Fitting an antibody Fv to a DUF3892 protein from Limosilactobacillus

The site on this Limosilactobacillus DUF3892 domain-containing protein mixes aromatic rings with acidic side chains across several strands, a loop and a helix. Rings offer surface to pack against, but a carboxylate is costly to cover unless hydrogen bond donors replace its water. A binder has to handle both at close quarters.

Target sequence: MSSHSYQIVAIKTKYSFSDTPEDIIAVKLSFDYVESVPDVISSIKYGSTYYYTDRFGYKSEVEVVHPTHGDPYIRTKANYTTKDNLLSLPRF

Starting Fv: VH: EVKLVESGGGLVQPGGSLRLSCATSGFTFSDYSMAWVRQPPGKALEWLAFINSGSAGETTDYSASVKGRFTISRDNSQSILYLQMNTLRAEDSATYYCARRETDQPNYQYWGQGTLVTVSA VL: QVLMTQTPLSLPVSLGDQASISCRSSQSFLPPHFKNLIEWYLQKPGQSPKLLIYKASKRASGVPDRFSGSGSGTDFTLKISRVEAEDLGVYYCFQMLQGNSTFGGGTKLEIK

Predicted complex (target, then binder):
Amino acid sequence: MSSHSYQIVAIKTKYSFSDTPEDIIAVKLSFDYVESVPDVISSIKYGSTYYYTDRFGYKSEVEVVHPTHGDPYIRTKANYTTKDNLLSLPRF
Amino acid sequence: EVKLVESGGGLVQPGGSLRLSCATSGFTFSDYSMAWVRQPPGKALEWLAFINSGSAGETTDYSASVKGRFTISRDNSQSILYLQMNTLRAEDSATYYCARRETDQPNYQYWGQGTLVTVSA
Amino acid sequence: QVLMTQTPLSLPVSLGDQASISCRSSQSFLPPHFKNLIEWYLQKPGQSPKLLIYKASKRASGVPDRFSGSGSGTDFTLKISRVEAEDLGVYYCFQMLQGNSTFGGGTKLEIK
Repeated sequence: MSSHSYQIVAIKTKYSFSDTPEDIIAVKLSFDYVESVPDVISSIKYGSTYYYTDRFGYKSEVEVVHPTHGDPYIRTKANYTTKDNLLSLPRF
Repeated sequence: EVKLVESGGGLVQPGGSLRLSCATSGFTFSDYSMAWVRQPPGKALEWLAFINSGSAGETTDYSASVKGRFTISRDNSQSILYLQMNTLRAEDSATYYCARRETDQPNYQYWGQGTLVTVSA
Repeated sequence: QVLMTQTPLSLPVSLGDQASISCRSSQSFLPPHFKNLIEWYLQKPGQSPKLLIYKASKRASGVPDRFSGSGSGTDFTLKISRVEAEDLGVYYCFQMLQGNSTFGGGTKLEIK
């Protein structure tokens, strides 16, 4: 299994004013590849990790959330070094 | 029509520096990531460097062969891509191409004509 | 660090022959949507490279249907069903996984 770590540099949301992680529909990777959230979730199931670099230079990992009702989505995996969240990335 | 035109190639001594330009037109430059690719005479294509679009923060990446010596940059107001080449070596002699990366259908459909760099004493 | 090993290095053919070019990656393109980062290019003598195939199997605009791409995981193939004189040149596979992109070493298609 190819296990890789991918850097997210921008997000696409359902609406331009979206402020919730459930509204993230796609991500742009550091090598200029746009990946849908379902594809990101599939890659995480294959053992890959996704992260972004906050404005302080710290890496924050992304996790999948499986809600009781509704579609799976991605969000920032909280830890003691997280200073920002995924929604703070540039929008495309 | 999309156009990419490289310039700035020439003869340079080992250890010297050179800046290549890729003038672009026919598209919204800041929306696209761009790359430099080189080809030594009679040899294979070699991808060198990439710079993201404005919306992706213009992040960069480099091949190991040029990391630390070459710098890719862009001027979105003038629609020009640059490659600053420092500490040039004989093995850097090549034709240098710029290319535009397509995002939603990833590929390099648009290339310039190339500019020749010769590193020779 | 992804290496793309291209075989053969030289492929002499007669006009009308079927041709097959192989590209093997040092890393797997899984899950399968990552094959979207596999491309094929043709460089004719004295010209800039030209896109033939993107997303491993999609023909670029204006590319004849005698060209086809396939593969998954680590193994990718470009086929030409009936070689024509205009197909001569050097074929390159290309990958852009993890941003450190690489071309294969090239396959020179030539008429014997």

All structures and effects on binding here were computed, from a prediction model's assessment of the interface, and none was measured. HC and LC mark the antibody's heavy and light chains, and residues without either label are the target's. Numbering is sequential along each chain. Each step was made on the running best and compared with it.

1. The first step was HC T59S + LC L37Q + LC G99A. In CDR-L1, LC L37 lay against target F31 and Y33, while HC T59 only grazed V9 and S30, and LC G99 grazed F31. The calculation strongly disfavored the set. No reliable bound structure emerged. Putting a polar amide against the rings may have hurt, but the mutations could not be judged separately.

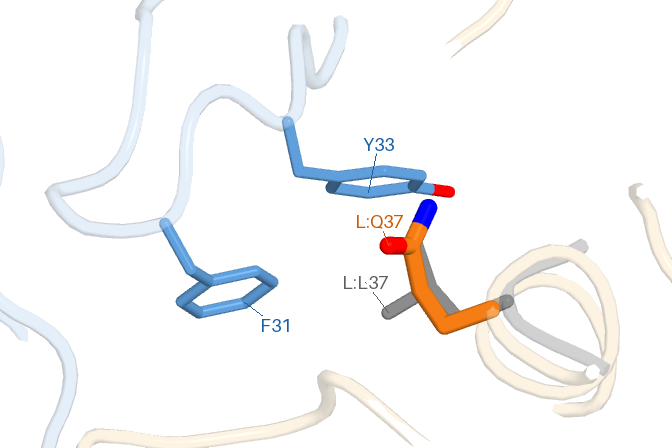
LC L37Q near target F31 and Y33, with the old side chain gray, the new one orange and target residues blue. Throughout, dashed lines are the polar contacts of just the one model drawn; the text follows the consensus of the predictions, so the two can differ.

2. LC S28F put an aromatic ring on a CDR-L1 position that had no consistent contact with the target. It was computed to be unfavorable, and the model could not place the Fv with confidence. The contacts did not explain why.

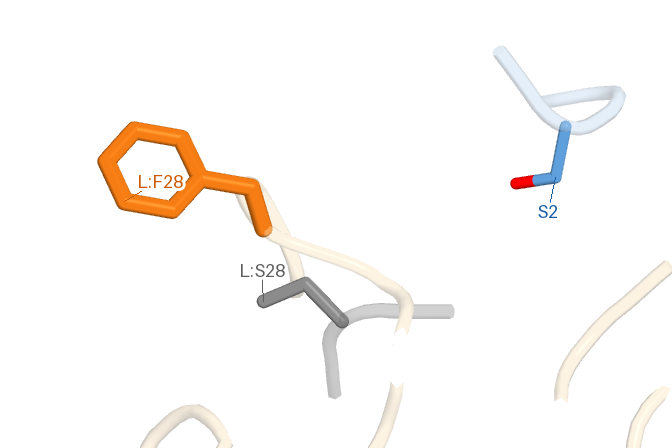
LC S28F shown with target S2.

3. Next came HC N52R + LC P31H + LC N36L. HC N52 hydrogen bonded to the backbone of target S30, LC P31 rested on helix residues S42, S43 and Y46, and LC N36 packed and hydrogen bonded with Y33. This combination was heavily disfavored by the calculation, and its binding mode was uncertain. Leucine cannot make the side-chain hydrogen bond, and losing proline may have loosened CDR-L1, though neither effect was isolated.

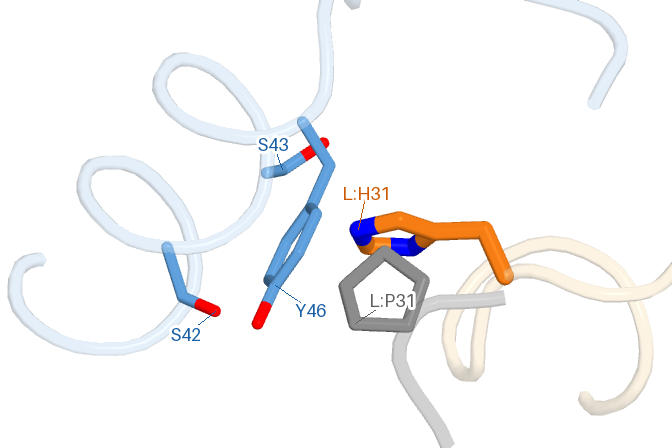
LC P31H beside target S42, S43 and Y46.

4. HC F50Y + HC S55A + LC G99E altered a CDR-H2 ring that packed on target S30 and F31, along with two peripheral positions. HC S55 brushed A10, K28, P90 and R91, and LC G99 brushed F31. The calculation disfavored the variant and gave no dependable pose. A hydroxyl in a packed spot, or another carboxylate near an acidic site, could have been responsible.

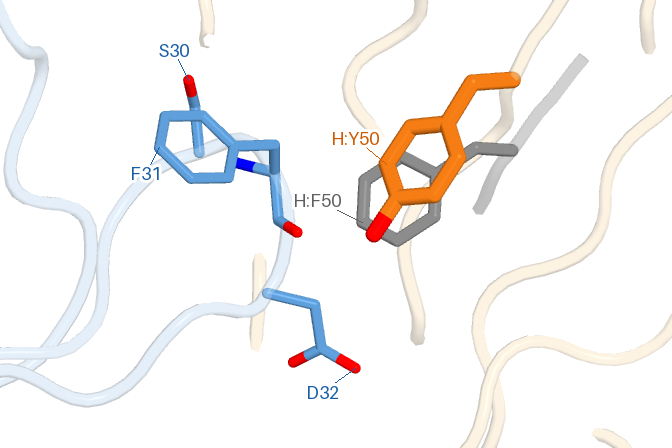
HC F50Y with target S30, F31 and D32.

5. LC F34T replaced the CDR-L1 phenylalanine that sat against target Y6, Y33 and E35. On its own, it was computed to be strongly unfavorable. The complex was no longer confidently predicted, probably because threonine was too small to stand in for a ring spanning both tyrosines.

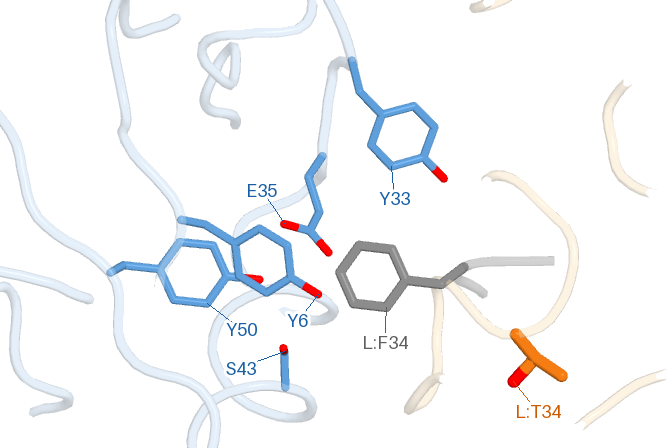
LC F34T among target Y6, Y33, E35, S43 and Y50.

6. This step combined HC S33Y + LC H33N + LC L97Y. HC S33 touched and hydrogen bonded to target D32, and LC L97 lightly touched H4 and Y6. LC H33 hydrogen bonded to E35 and S43, bonded to Y33 through its backbone, and packed on E35 and D39. The calculation disfavored the trio by a wide margin, leaving no trustworthy structure. Disturbing the histidine's network was one plausible cause, and crowding by the new tyrosines was another.

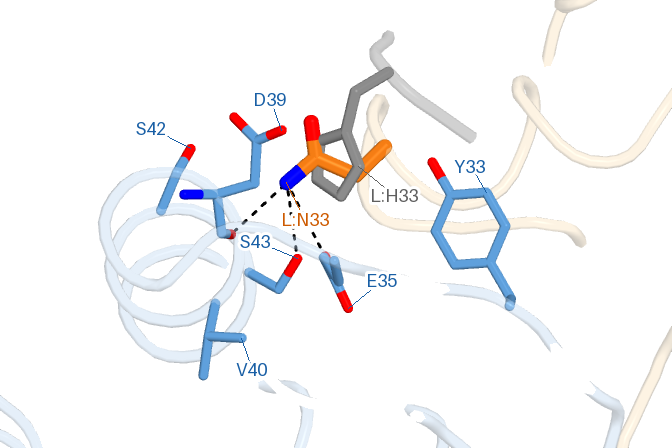
LC H33N with target Y33, E35, D39, V40, S42 and S43.

7. HC T103K introduced a positive charge in CDR-H3, where threonine made only glancing contact with target V34. The computed effect was essentially neutral, so the running best stood. The lysine found no steady partner, suggesting that a flexible cation near an acidic surface earns little unless it actually pairs up.

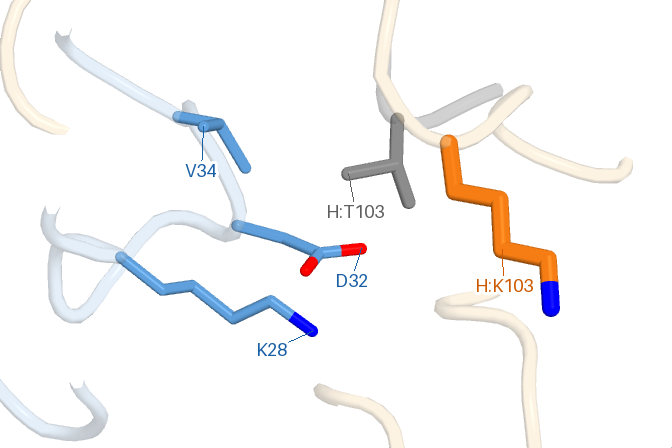
HC T103K near target K28, D32 and V34.

8. In HC S55W + LC Q27S + LC M96F, the main contact at stake was LC M96 of CDR-L3 on target F31. LC Q27 just reached H4, and HC S55 skimmed the patch around K28. Together they were computed to be very unfavorable, with no convincing pose. Either new ring might have been too bulky, but the step could not establish that.

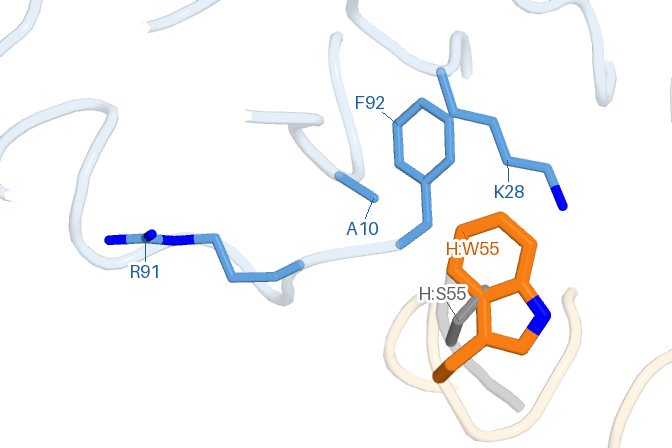
HC S55W with target A10, K28, R91 and F92.

9. LC L37G + LC Q98L + LC G99Y changed residues on both sides of the light chain's footprint. LC L37 packed on target F31 and Y33, and LC G99 was at the edge of F31. LC Q98 hydrogen bonded to H4 and packed on H4 and Y6. The set was disfavored by the calculation, and its placement was unresolved. Lost packing, lost polarity and added bulk were all possible causes, and the starting design remained the running best.

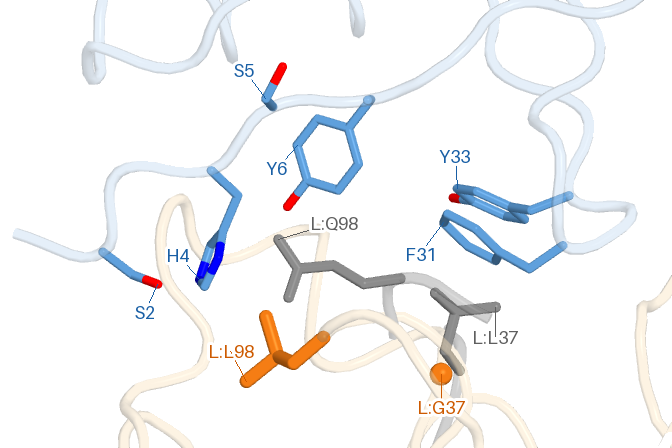
LC Q98L and LC L37G, laid onto the earlier design's pose, with target S2, H4, S5, Y6, F31 and Y33.

10. HC S33L swapped the CDR-H1 serine that hydrogen bonded to target D32 for a nonpolar residue. The calculation favored it, and it became the running best. Leucine packed on both F31 and D32, although the serine's hydrogen bond was gone, as was the one from LC H33 to S43. Covering F31 apparently outweighed those losses. Tyrosine here in step 6 had come with other mutations, so the size limit stayed unknown.

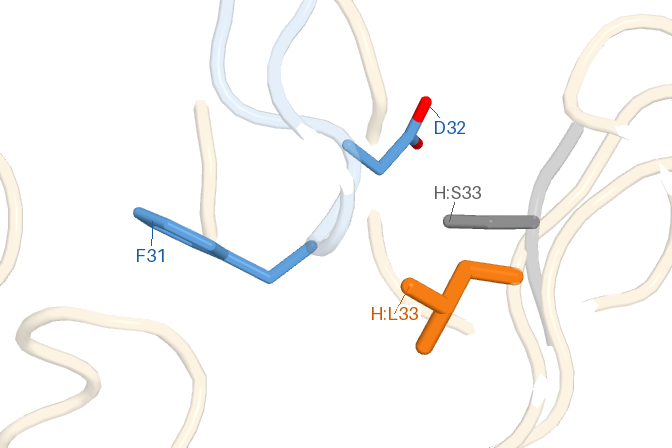
HC S33L beside target F31 and D32.

11. LC M96T shortened another side chain that lay on target F31. This was computed to be favorable and was carried forward. Threonine still packed on F31, so the contacts offered no clear explanation. A compact, less flexible residue may have fitted better, which would also agree with the result of the set containing phenylalanine here in step 8.

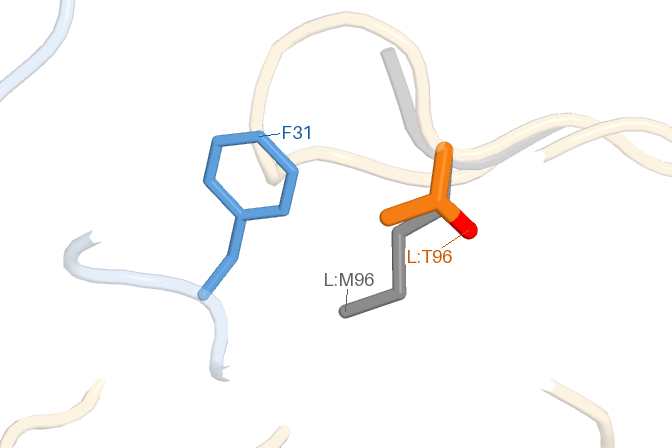
LC M96T next to target F31.

12. The next mutations were HC R101H + HC P106N + LC N36H. In CDR-H3, HC R101 had no stable target contact and HC P106 packed on Y33, the tyrosine that LC N36 also touched and hydrogen bonded. The calculation favored the set, and all three were kept. HC H101 now packed and hydrogen bonded with D32, while HC N106 and LC H36 packed on Y33, the latter without a hydrogen bond. LC H33 regained its bond to S43 but lost its backbone bond to Y33, and LC F34 came off E35. Giving D32 a partner again was a likely benefit, though no mutation could be credited alone.

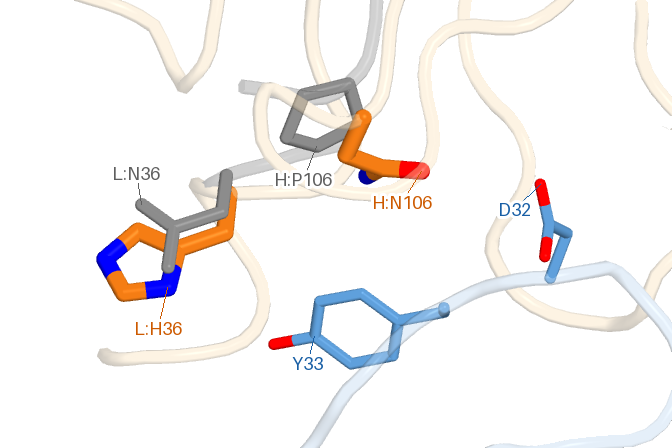
LC N36H and HC P106N with target D32 and Y33.

13. LC L37Q returned, this time by itself, with the leucine now packing only on target Y33. It was computed to be unfavorable. Glutamine still reached Y33, but contacts elsewhere in CDR-L1 dropped away: LC P31 with S42, LC H33 packing with E35, and LC F34 with Y33. The leucine probably helped seat the whole loop, consistent with steps 1 and 9.

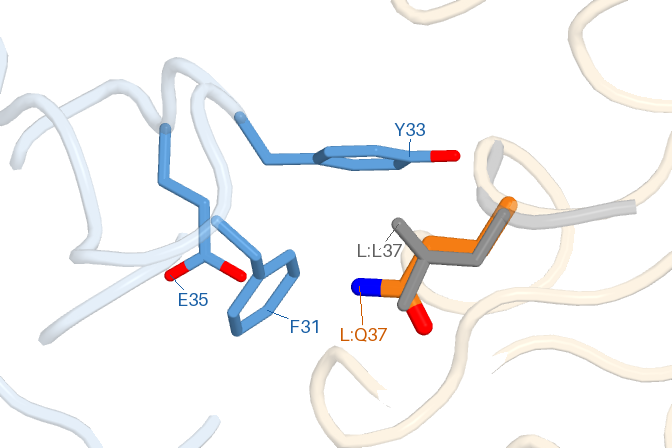
LC L37Q with target F31, Y33 and E35.

14. LC G99I added a branched side chain where the CDR-L3 glycine scarcely touched target F31. The calculation strongly disfavored it. Isoleucine only brushed S30 and F31, and LC F34 lost its packing on Y33. Alanine, glutamate and tyrosine here had also appeared in disfavored sets, so the loop may have needed glycine's small size or backbone freedom.

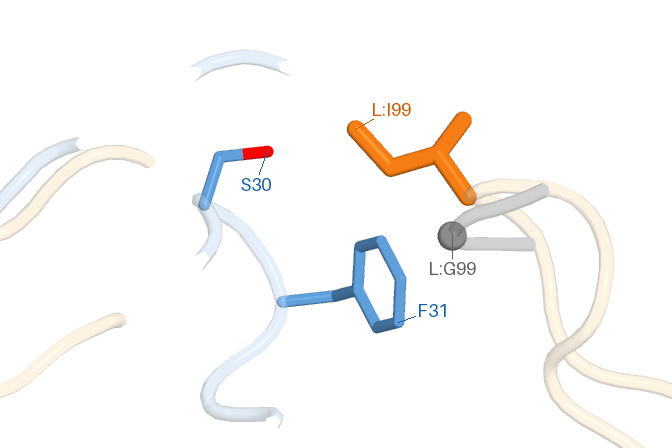
LC G99I near target S30 and F31.

15. HC N52Q + HC G54P + LC L30V involved two positions in CDR-H2 and one in CDR-L1. HC N52 hydrogen bonded to the target S30 backbone, HC G54 had no lasting contact, and LC L30 packed on Y46. The combination was computed to be favorable and became the running best. The longer HC Q52 hydrogen bonded to D32 instead, LC V30 stayed on Y46, and HC P54 remained out of steady contact. HC F50 picked up packing on S30, HC A56 did so on V9, and LC H33 recovered its backbone bond to Y33. The extra donor for D32 or a stiffer CDR-H2 may have helped, but their shares were not separable.

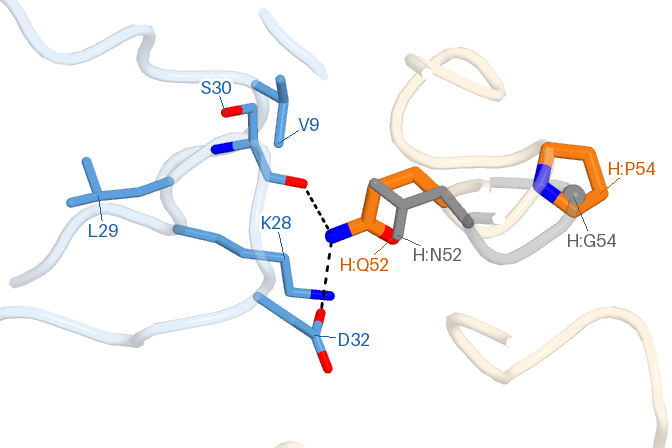
HC N52Q and HC G54P with target V9, K28, L29, S30 and D32.

The overall best design came from step 15 and carried HC S33L + N52Q + G54P + R101H + P106N and LC L30V + N36H + M96T. The calculation favored it strongly over the start and predicted its interface with confidence.

Final Fv: VH: EVKLVESGGGLVQPGGSLRLSCATSGFTFSDYLMAWVRQPPGKALEWLAFIQSPSAGETTDYSASVKGRFTISRDNSQSILYLQMNTLRAEDSATYYCARHETDQNNYQYWGQGTLVTVSA VL: QVLMTQTPLSLPVSLGDQASISCRSSQSFVPPHFKHLIEWYLQKPGQSPKLLIYKASKRASGVPDRFSGSGSGTDFTLKISRVEAEDLGVYYCFQTLQGNSTFGGGTKLEIK

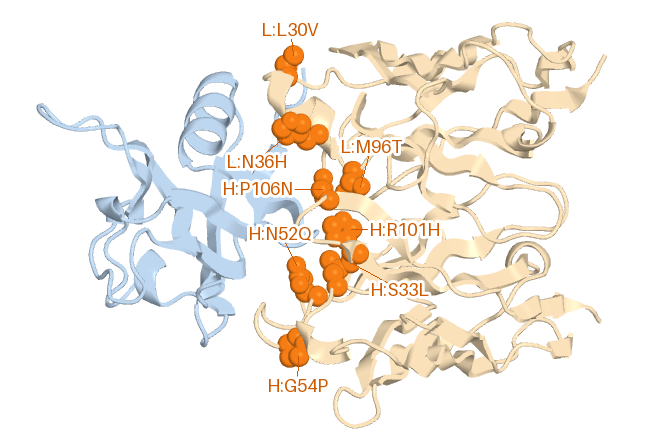
The final complex, with the target pale blue, the binder pale orange and side chains that differ from the start as orange spheres.

The predictions favored a binder built around target F31, D32 and Y33. F31 was best served by close packing from nonpolar or compact side chains: HC L33, HC F50 and LC T96. D32 took hydrogen bonds from polar residues that can donate without carrying a charge, namely HC Q52, HC H101 and HC T103. Y33 was enclosed by the LC F34 ring, the hydrophobic LC L37, HC N106 and LC H36, which also hydrogen bonded to it in the final model.

Around that core, LC H33 paired with target E35, LC V30 and LC P31 gave the helix small nonpolar surfaces, and the backbone of LC L97 and LC Q98 bonded to Y6 and H4. The predictions argued against shrinking LC F34, making LC L37 polar, putting a ring at LC S28 or adding bulk at LC G99, and they gave no reward for an unpaired lysine at HC T103.